A helical minibinder against an Asgard SCP2 domain

The starting design was a 64-residue minibinder of three helices, the first two lying against a largely helical face of the target, an SCP2 domain-containing protein from the Asgard group.

Target sequence: MVKIEARFRNFVAKFGGISKKLLDNLGEKAPDFVRMSLKANLQLDDKKYTLILSPEESNFMDGHDPFTEFKVISDEQFWHDVFDGKYTFFGGYTRNLVEIPNFRPNRYKVFFISGMLAMLQSMKVTF

Starting binder: ELSFVELFLIRQYEVYKEDKEADPELAREFMEFVIKISGLGYSIEEVKELVKKNKKEYDKIFKN

Computed backbone of the complex, before any changes:
Amino acid sequence: MVKIEARFRNFVAKFGGISKKLLDNLGEKAPDFVRMSLKANLQLDDKKYTLILSPEESNFMDGHDPFTEFKVISDEQFWHDVFDGKYTFFGGYTRNLVEIPNFRPNRYKVFFISGMLAMLQSMKVTF
Amino acid sequence: ELSFVELFLIRQYEVYKEDKEADPELAREFMEFVIKISGLGYSIEEVKELVKKNKKEYDKIFKN
């Protein structure tokens, strides 16, 4: 049984690869967001983490960042299901499987995480 | 043979059809976003045609 922390660390490690692959395949057509970064406070059951995605410096850390308002609340099984490809992250939100208190102002961060995970899965990447 | 980007769009279009039932405007926003990250410059209707054209191949790939 793979622990959820290990799956997130694997996702973070693979994220740099998707940014590079998009840049290599699309060149000037690559969307500007491949150079974007985001930070999300994740709460999985009682456990708190910070997810950082950027082209050069991605990380998955214990604890929340008090200056980051984008927060994602779920049980741990939700993220196992996302990593297994049962749901997209965005699809989990539309099905009320995850709570995102400030969704509307952060919706493009949700789209970004969901889209990047789905792109990696289309490349046969597993987590 | 479908590229990984085409597979991505096909898979996301099937998810989009389900997401529309909950929130049609939000589902459209997400589908437009995923088309943008694909870099192929398709419309949602062009993705729909891609799905129709490749239905049998898509079903074979994702039935595992």
């Amino acid at each position: 049984m793979v622990k959820i922390e290990a799956r997130f660390r694997n996702f973070v490690a693979k994220f740099g690869g998707i940014s590079k692959k998009l840049l290599d395949n699309l060149g000037e057509k690559a969307p500007d967001f491949v150079r974007m970064s985001l930070k999300a406070n994740l709460q999985l059951d009682d456990k708190k983490y910070t997810l950082i995605l950027s082209p050069e410096e991605s990380n998955f850390m214990d604890g929340h960042d008090p200056f980051t308002e984008f927060k994602v609340i779920s049980d741990e099984q939700f993220w196992h299901d996302v990593f297994d490809g049962k749901y997209t992250f965005f699809g989990g939100y539309t099905r009320n499987l995850v709570e995102i208190p400030n969704f509307r102002p952060n919706r493009y961060k949700v789209f970004f995480i969901s889209g990047m995970l789905a792109m990696l899965q289309s490349m046969k990447v597993t987590f | 043979e479908l590229s990984f980007v085409e597979l991505f769009l096909i898979r996301q279009y099937e998810v989009y059809k389900e997401d529309k039932e909950a929130d049609p405007e939000l589902a459209r926003e997400f589908m437009e976003f995923v088309i943008k990250i694909s870099g192929l410059g398709y419309s949602i209707e062009e993705v729909k045609e891609l799905v129709k054209k490749n239905k049998k191949e898509y079903d074979k790939i994702f039935k595992n």

Every structure and outcome here was computed, and none was measured in an experiment.

On binder helix 1, F4 and F8 sat around target M119, while E18 and D19 formed salt bridges with target R95. On helix 2, L26, F30 and F33 met an aromatic patch around target F111, E29 paired with target R104 and R107, and I37 reached the target's own F33. Each variant was made from the best binder so far, the incumbent, and compared with it.

F4I+F8I replaced the rings that lay against target A118, M119 and M123. The variant ranked far worse. Binder I4 kept only target M123, and I8 only target M119, suggesting that short, branched side chains covered this nonpolar surface poorly.

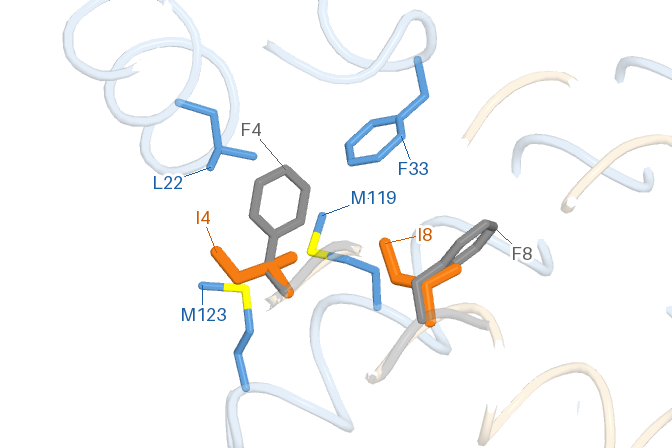
F4I+F8I near target M119 and M123, with the old binder laid onto the new pose, old side chains gray, new ones orange and target residues blue. The close-ups each come from a single predicted structure, whose polar contacts are dashed; the text counts only contacts that most of the models share.

E18D+F30W shortened a partner of target R95 and enlarged the ring touching target F90, F111 and S114. The predicted effect was negative. The tryptophan added target G115, but the aspartate lost the salt bridge, and binder V15 and D19 slipped off target T88 and F90. Either the shorter acid or the bulkier ring could have been responsible.

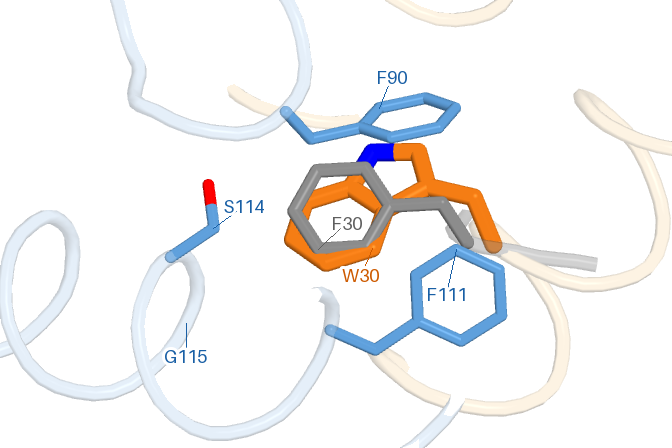
F30W beside target F90, F111, S114 and G115.

F8V+A27Y+F33S altered the ring on target A118 and M119, an alanine grazing target F90, and the ring on target Y108, F111 and F112. It was computed to be highly unfavorable. The binder could not be placed reliably, plausibly because both contact helices had lost an aromatic anchor.

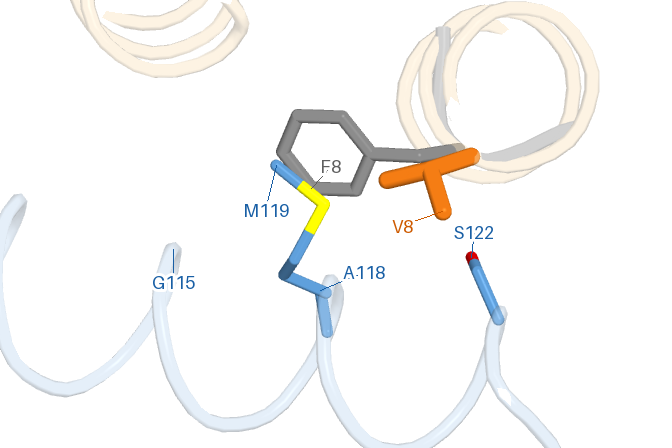
F8V, laid onto the earlier design's pose, near target A118 and M119.

D19E+F62M+K63N lengthened the acid contacting target F90 and R95 and changed two helix 3 residues that had no lasting target contact. It ranked better and became the incumbent. Binder E19 kept its partners and added a hydrogen bond to target T94, M62 settled on target S122, and N63 brushed target K124. Binder Q12 also gained a hydrogen bond to the backbone of target G115. The longer acid may have helped, but the mutations share the credit.

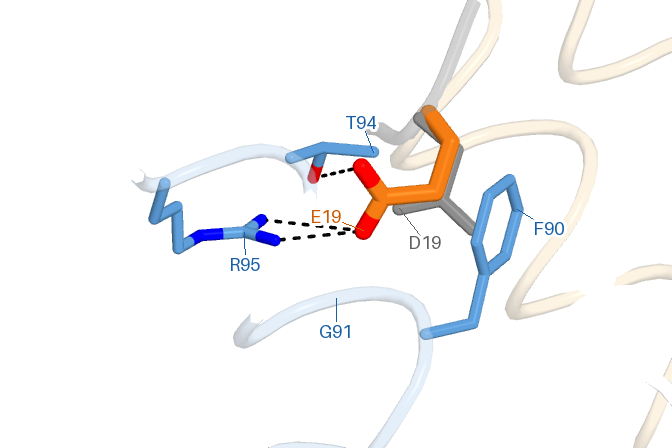
D19E with target F90, T94 and R95.

R11V exchanged an arginine resting on target A118 for a small hydrophobic residue. This was predicted to be helpful and was carried forward. Valine touched both A118 and M119 of the target, while binder L7 reached target M119 and F8 shifted from target M116 to target F33. Helix 1 seemingly fitted the nonpolar patch more closely in this background.

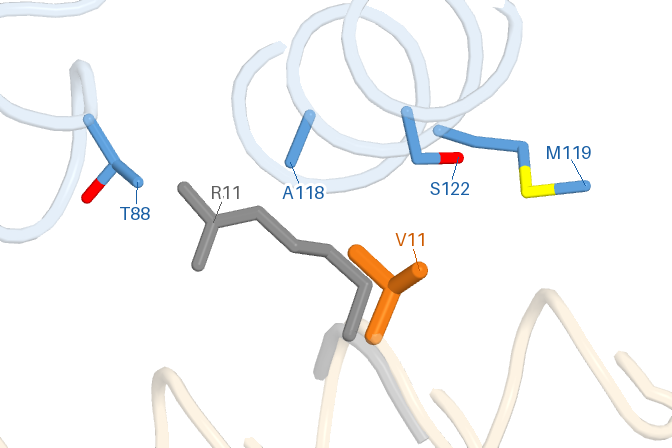
R11V beside target A118 and M119.

V11R+V34Q took that valine off target A118 and M119 and replaced another that made no stable contact. The ranking was essentially unchanged, so the incumbent stayed. Binder positions 7 and 11 lost target M119, while Q34 hydrogen-bonded to the backbone of target F111. A gain may have offset a loss.

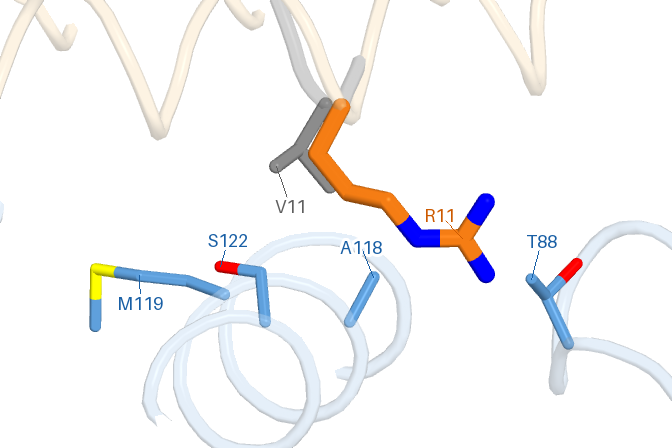
V11R near target A118, M119 and S122.

F4Q+L7I+F8M changed three residues gathered on target M119; F4 by now also touched target I18, L22, F33 and M123. The predicted effect was strongly negative. Binder Q4 retained only target M123 and I7 merely skimmed target S122, although M8 kept the old ring's partners. A polar amide in so hydrophobic a pocket was a likely contributor.

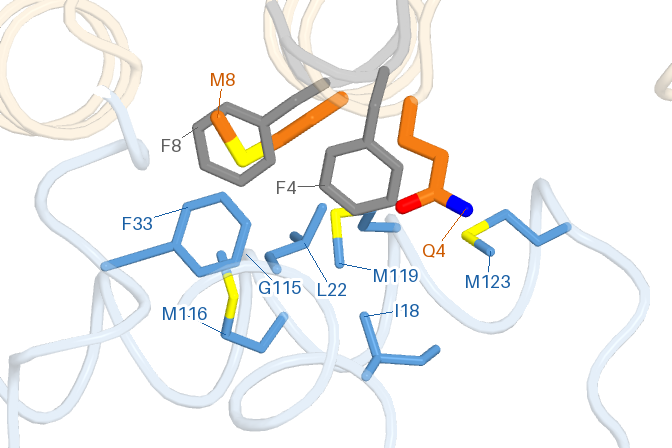
F4Q and F8M among target I18, L22, F33, M119 and M123.

F30V, on its own, removed the ring lying against target F90 and F111. It was predicted to diminish binding sharply, and no dependable pose emerged. Valine was probably too short to reach those aromatics, and its branching also suits a helix poorly.

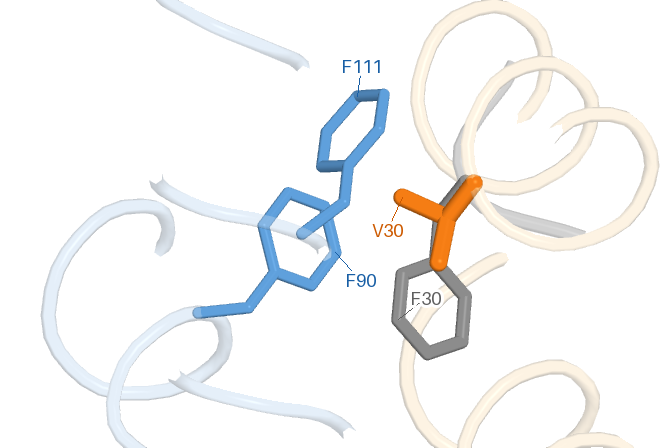
F30V with target F90 and F111.

F8L+F30L put leucines in place of the ring on target F33 and M119 and the ring on target F90 and F111. The pair ranked far worse. Binder L30 kept both partners, but L8 lost target F33, and L7 and V11 came away from target M119. Hydrophobicity alone apparently could not replace the size and shape of the rings.

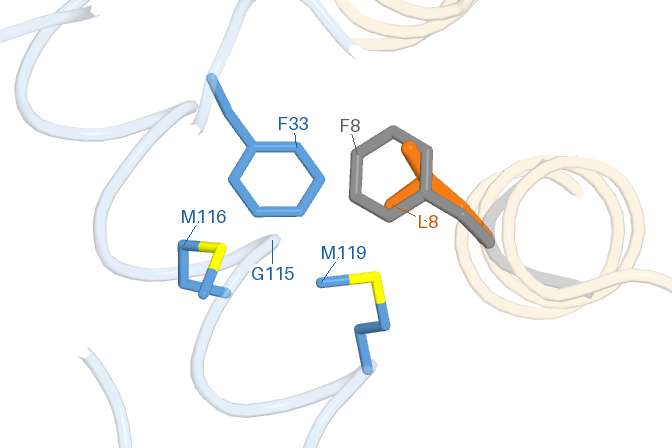
F8L near target F33 and M119.

E18K+E19R+A27V reversed both charges paired with target R95 and enlarged the alanine at the edge of target F90. This was predicted to be very harmful. Both salt bridges and the hydrogen bond to target T94 vanished, and binder R19 sat close to target R95, while the valine added nothing. Trading attraction for repulsion was the likeliest cause.

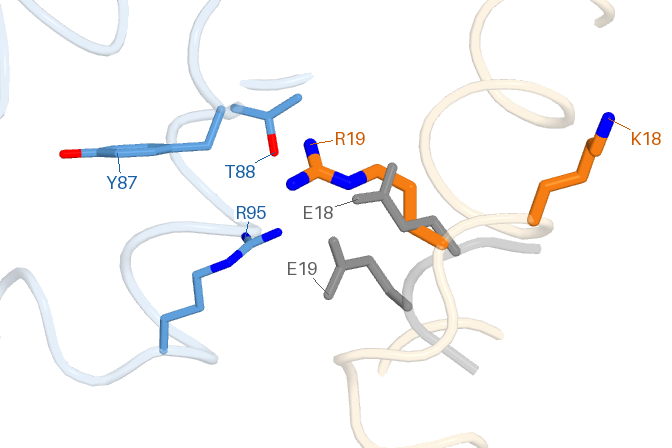
E19R and E18K near target T88 and R95, with the old binder laid onto the new pose.

F8H+M62R changed the ring on target F33 and M119 and the methionine on target S122. It was computed to be unfavorable. The histidine lost target F33, and the arginine kept only a backbone hydrogen bond to target K124. Greater polarity may have cost packing at both sites.

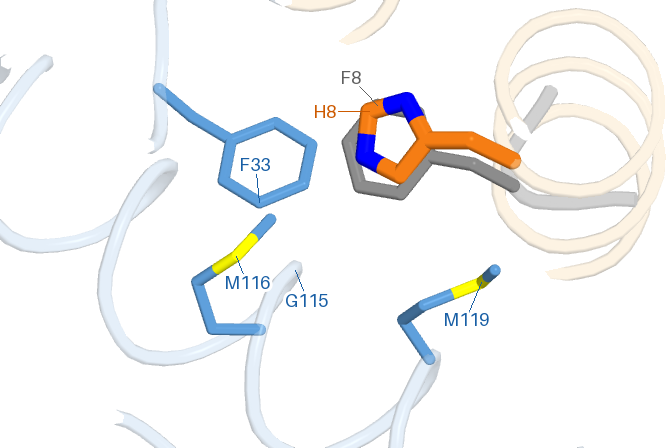
F8H beside target F33, M116 and M119.

F30K+M62F+N63K replaced the ring on target F90 and F111 and restored the original residues near target S122 and K124. The combination was predicted to be harmless, though no improvement, and was not kept. Binder K30 touched both aromatics, and F62 lay on target S122. Lysine's long aliphatic stem may have stood in for the ring, although the other mutations could have masked a cost.

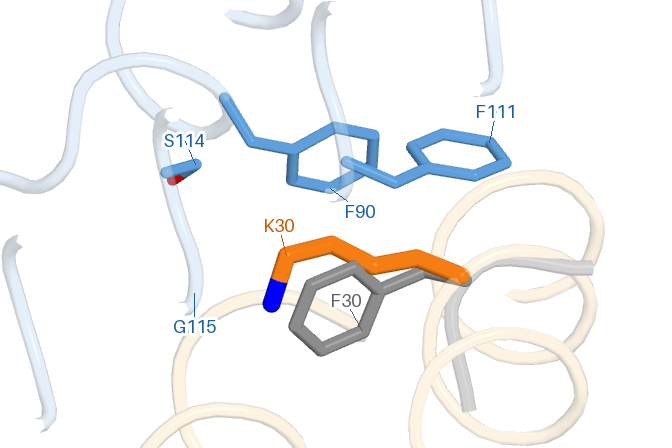
F30K with target F90 and F111.

F8K+E29M+M62A altered the ring on target F33 and M119, the acid bridging target R104 and R107, and the methionine on target S122. The variant ranked far worse, with no trustworthy placement. Putting a charge on a nonpolar patch while removing one from a basic patch could explain this.

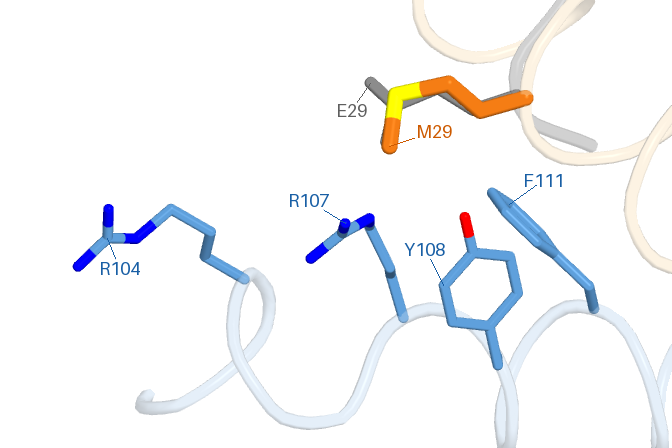
E29M near target R104, R107 and F111.

E29L+N63Y replaced the same acid, along with the asparagine grazing target K124. The predicted effect was negative. The leucine still touched target F111 but lost both arginines, and the tyrosine remained peripheral, pointing to the missing salt bridges as the probable cost.

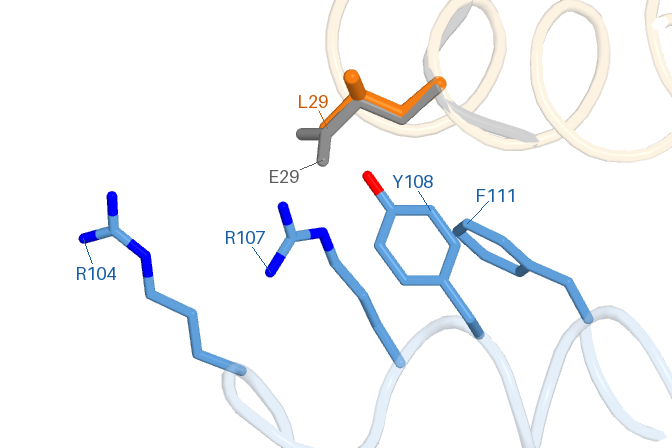
E29L beside target R104, R107 and F111.

F8N+Q12N changed the ring on target F33 and M119 and the glutamine bonded to the backbone of target G115. Together they were predicted to diminish binding. Binder N12 preserved the hydrogen bond, whereas N8 lost target F33 and V11 lost target M119, so thinner hydrophobic packing seemed the better explanation.

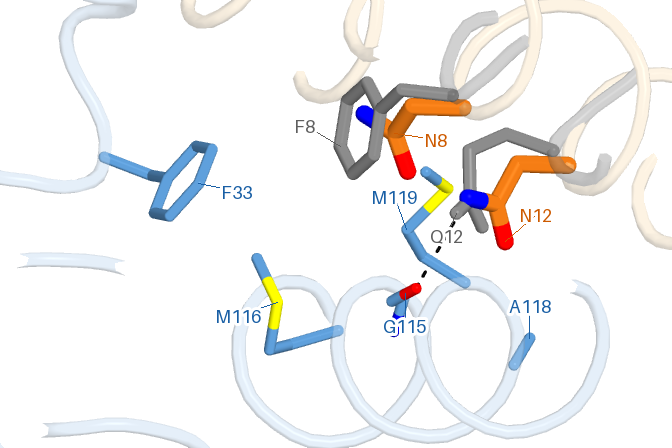
F8N+Q12N with target F33, G115 and M119.

V34Q+G41K changed a helix 2 valine and a loop glycine, neither in regular contact with the target. It was computed to be favorable and became the incumbent. Binder Q34 again bonded to the backbone of target F111, F8 regained target M116, and K41 found no partner. The recurring hydrogen bond suggested a useful role for the glutamine, without excluding an indirect effect of the lysine.

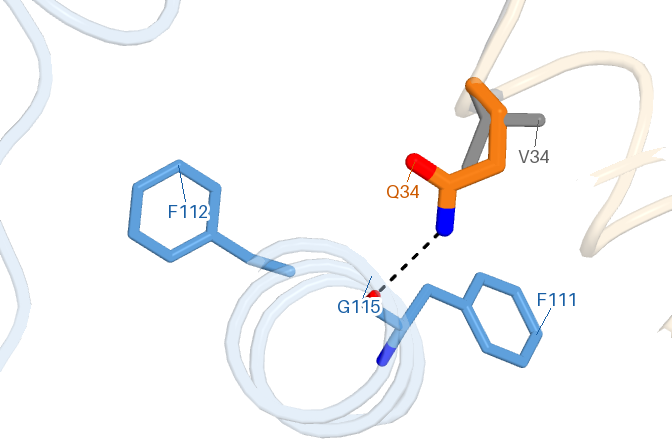
V34Q near target F111, F112 and G115.

E6Q+V11R+F30Y altered an acid with no target partner, the valine on target A118 and M119, and the ring on target F90 and F111. It ranked about level and was not adopted. Binder R11 traded target M119 for S122, and Y30 kept both aromatics. Valine's earlier advantage at position 11 may therefore have depended on its surroundings.

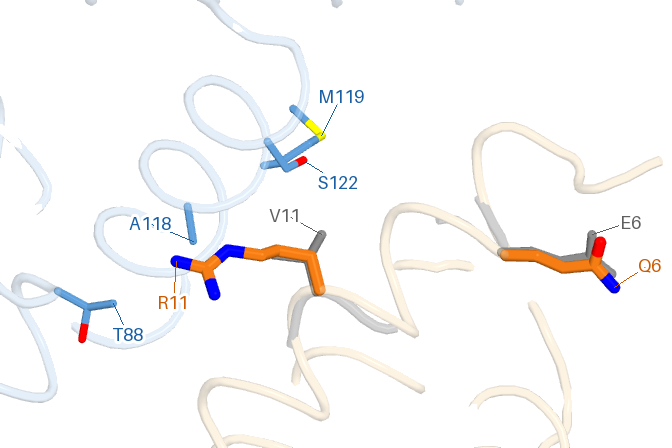
V11R and E6Q with target A118, M119 and S122.

F30Y alone added a hydroxyl to the ring against target F90 and F111. The predicted effect was neutral, leaving the incumbent in place. The contacts were unchanged, so the site apparently had room for the hydroxyl but no use for it.

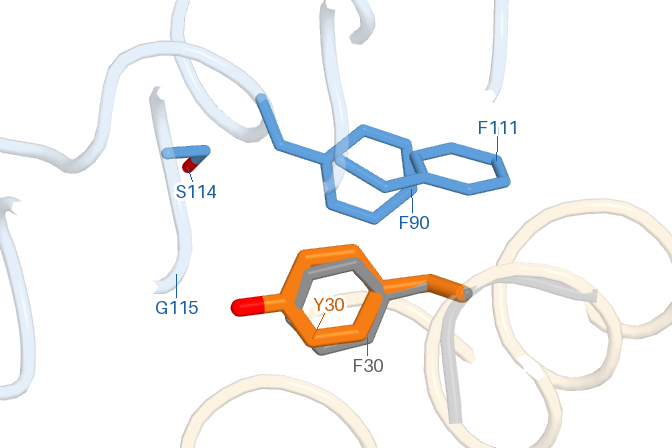
F30Y beside target F90, F111 and S114.

The best design overall carried R11V+D19E+V34Q+G41K+F62M+K63N. It ranked far better than the start, and its interface was predicted with confidence.

Final binder: ELSFVELFLIVQYEVYKEEKEADPELAREFMEFQIKISGLKYSIEEVKELVKKNKKEYDKIMNN

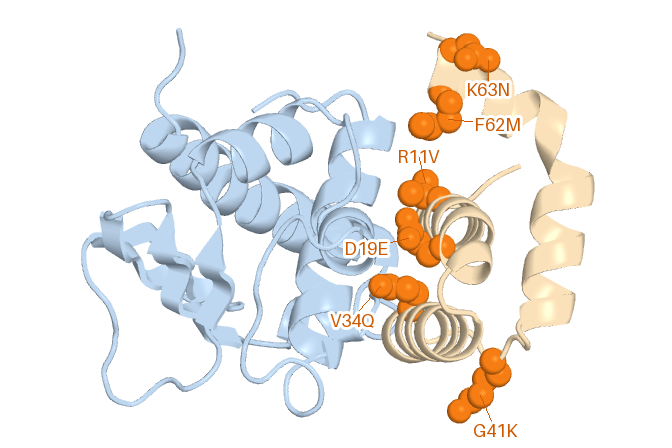
The final complex, with the target pale blue, the binder pale orange and side chains that differ from the start as orange spheres.

The predictions favor a binder that covers two hydrophobic patches and pairs acids with the arginines beside them. On helix 1, that means phenylalanines at 4 and 8 against target F33 and M119, with valine at 11 useful in some backgrounds. Every variant that replaced F8 ranked worse, though none changed it alone. On helix 2, L26 and F33 accompany a side chain at 30 that reaches target F90 and F111: phenylalanine or tyrosine, and possibly lysine.

Around that core, the predictions favor glutamates at binder positions 18 and 19 for target R95, a glutamate at 29 for target R104 and R107, and glutamines at 12 and 34 for hydrogen bonds to the target backbone. They argue against smaller or polar residues at 4 and 8, valine at 30, and shortening, neutralizing or reversing the acids that face the target's arginines.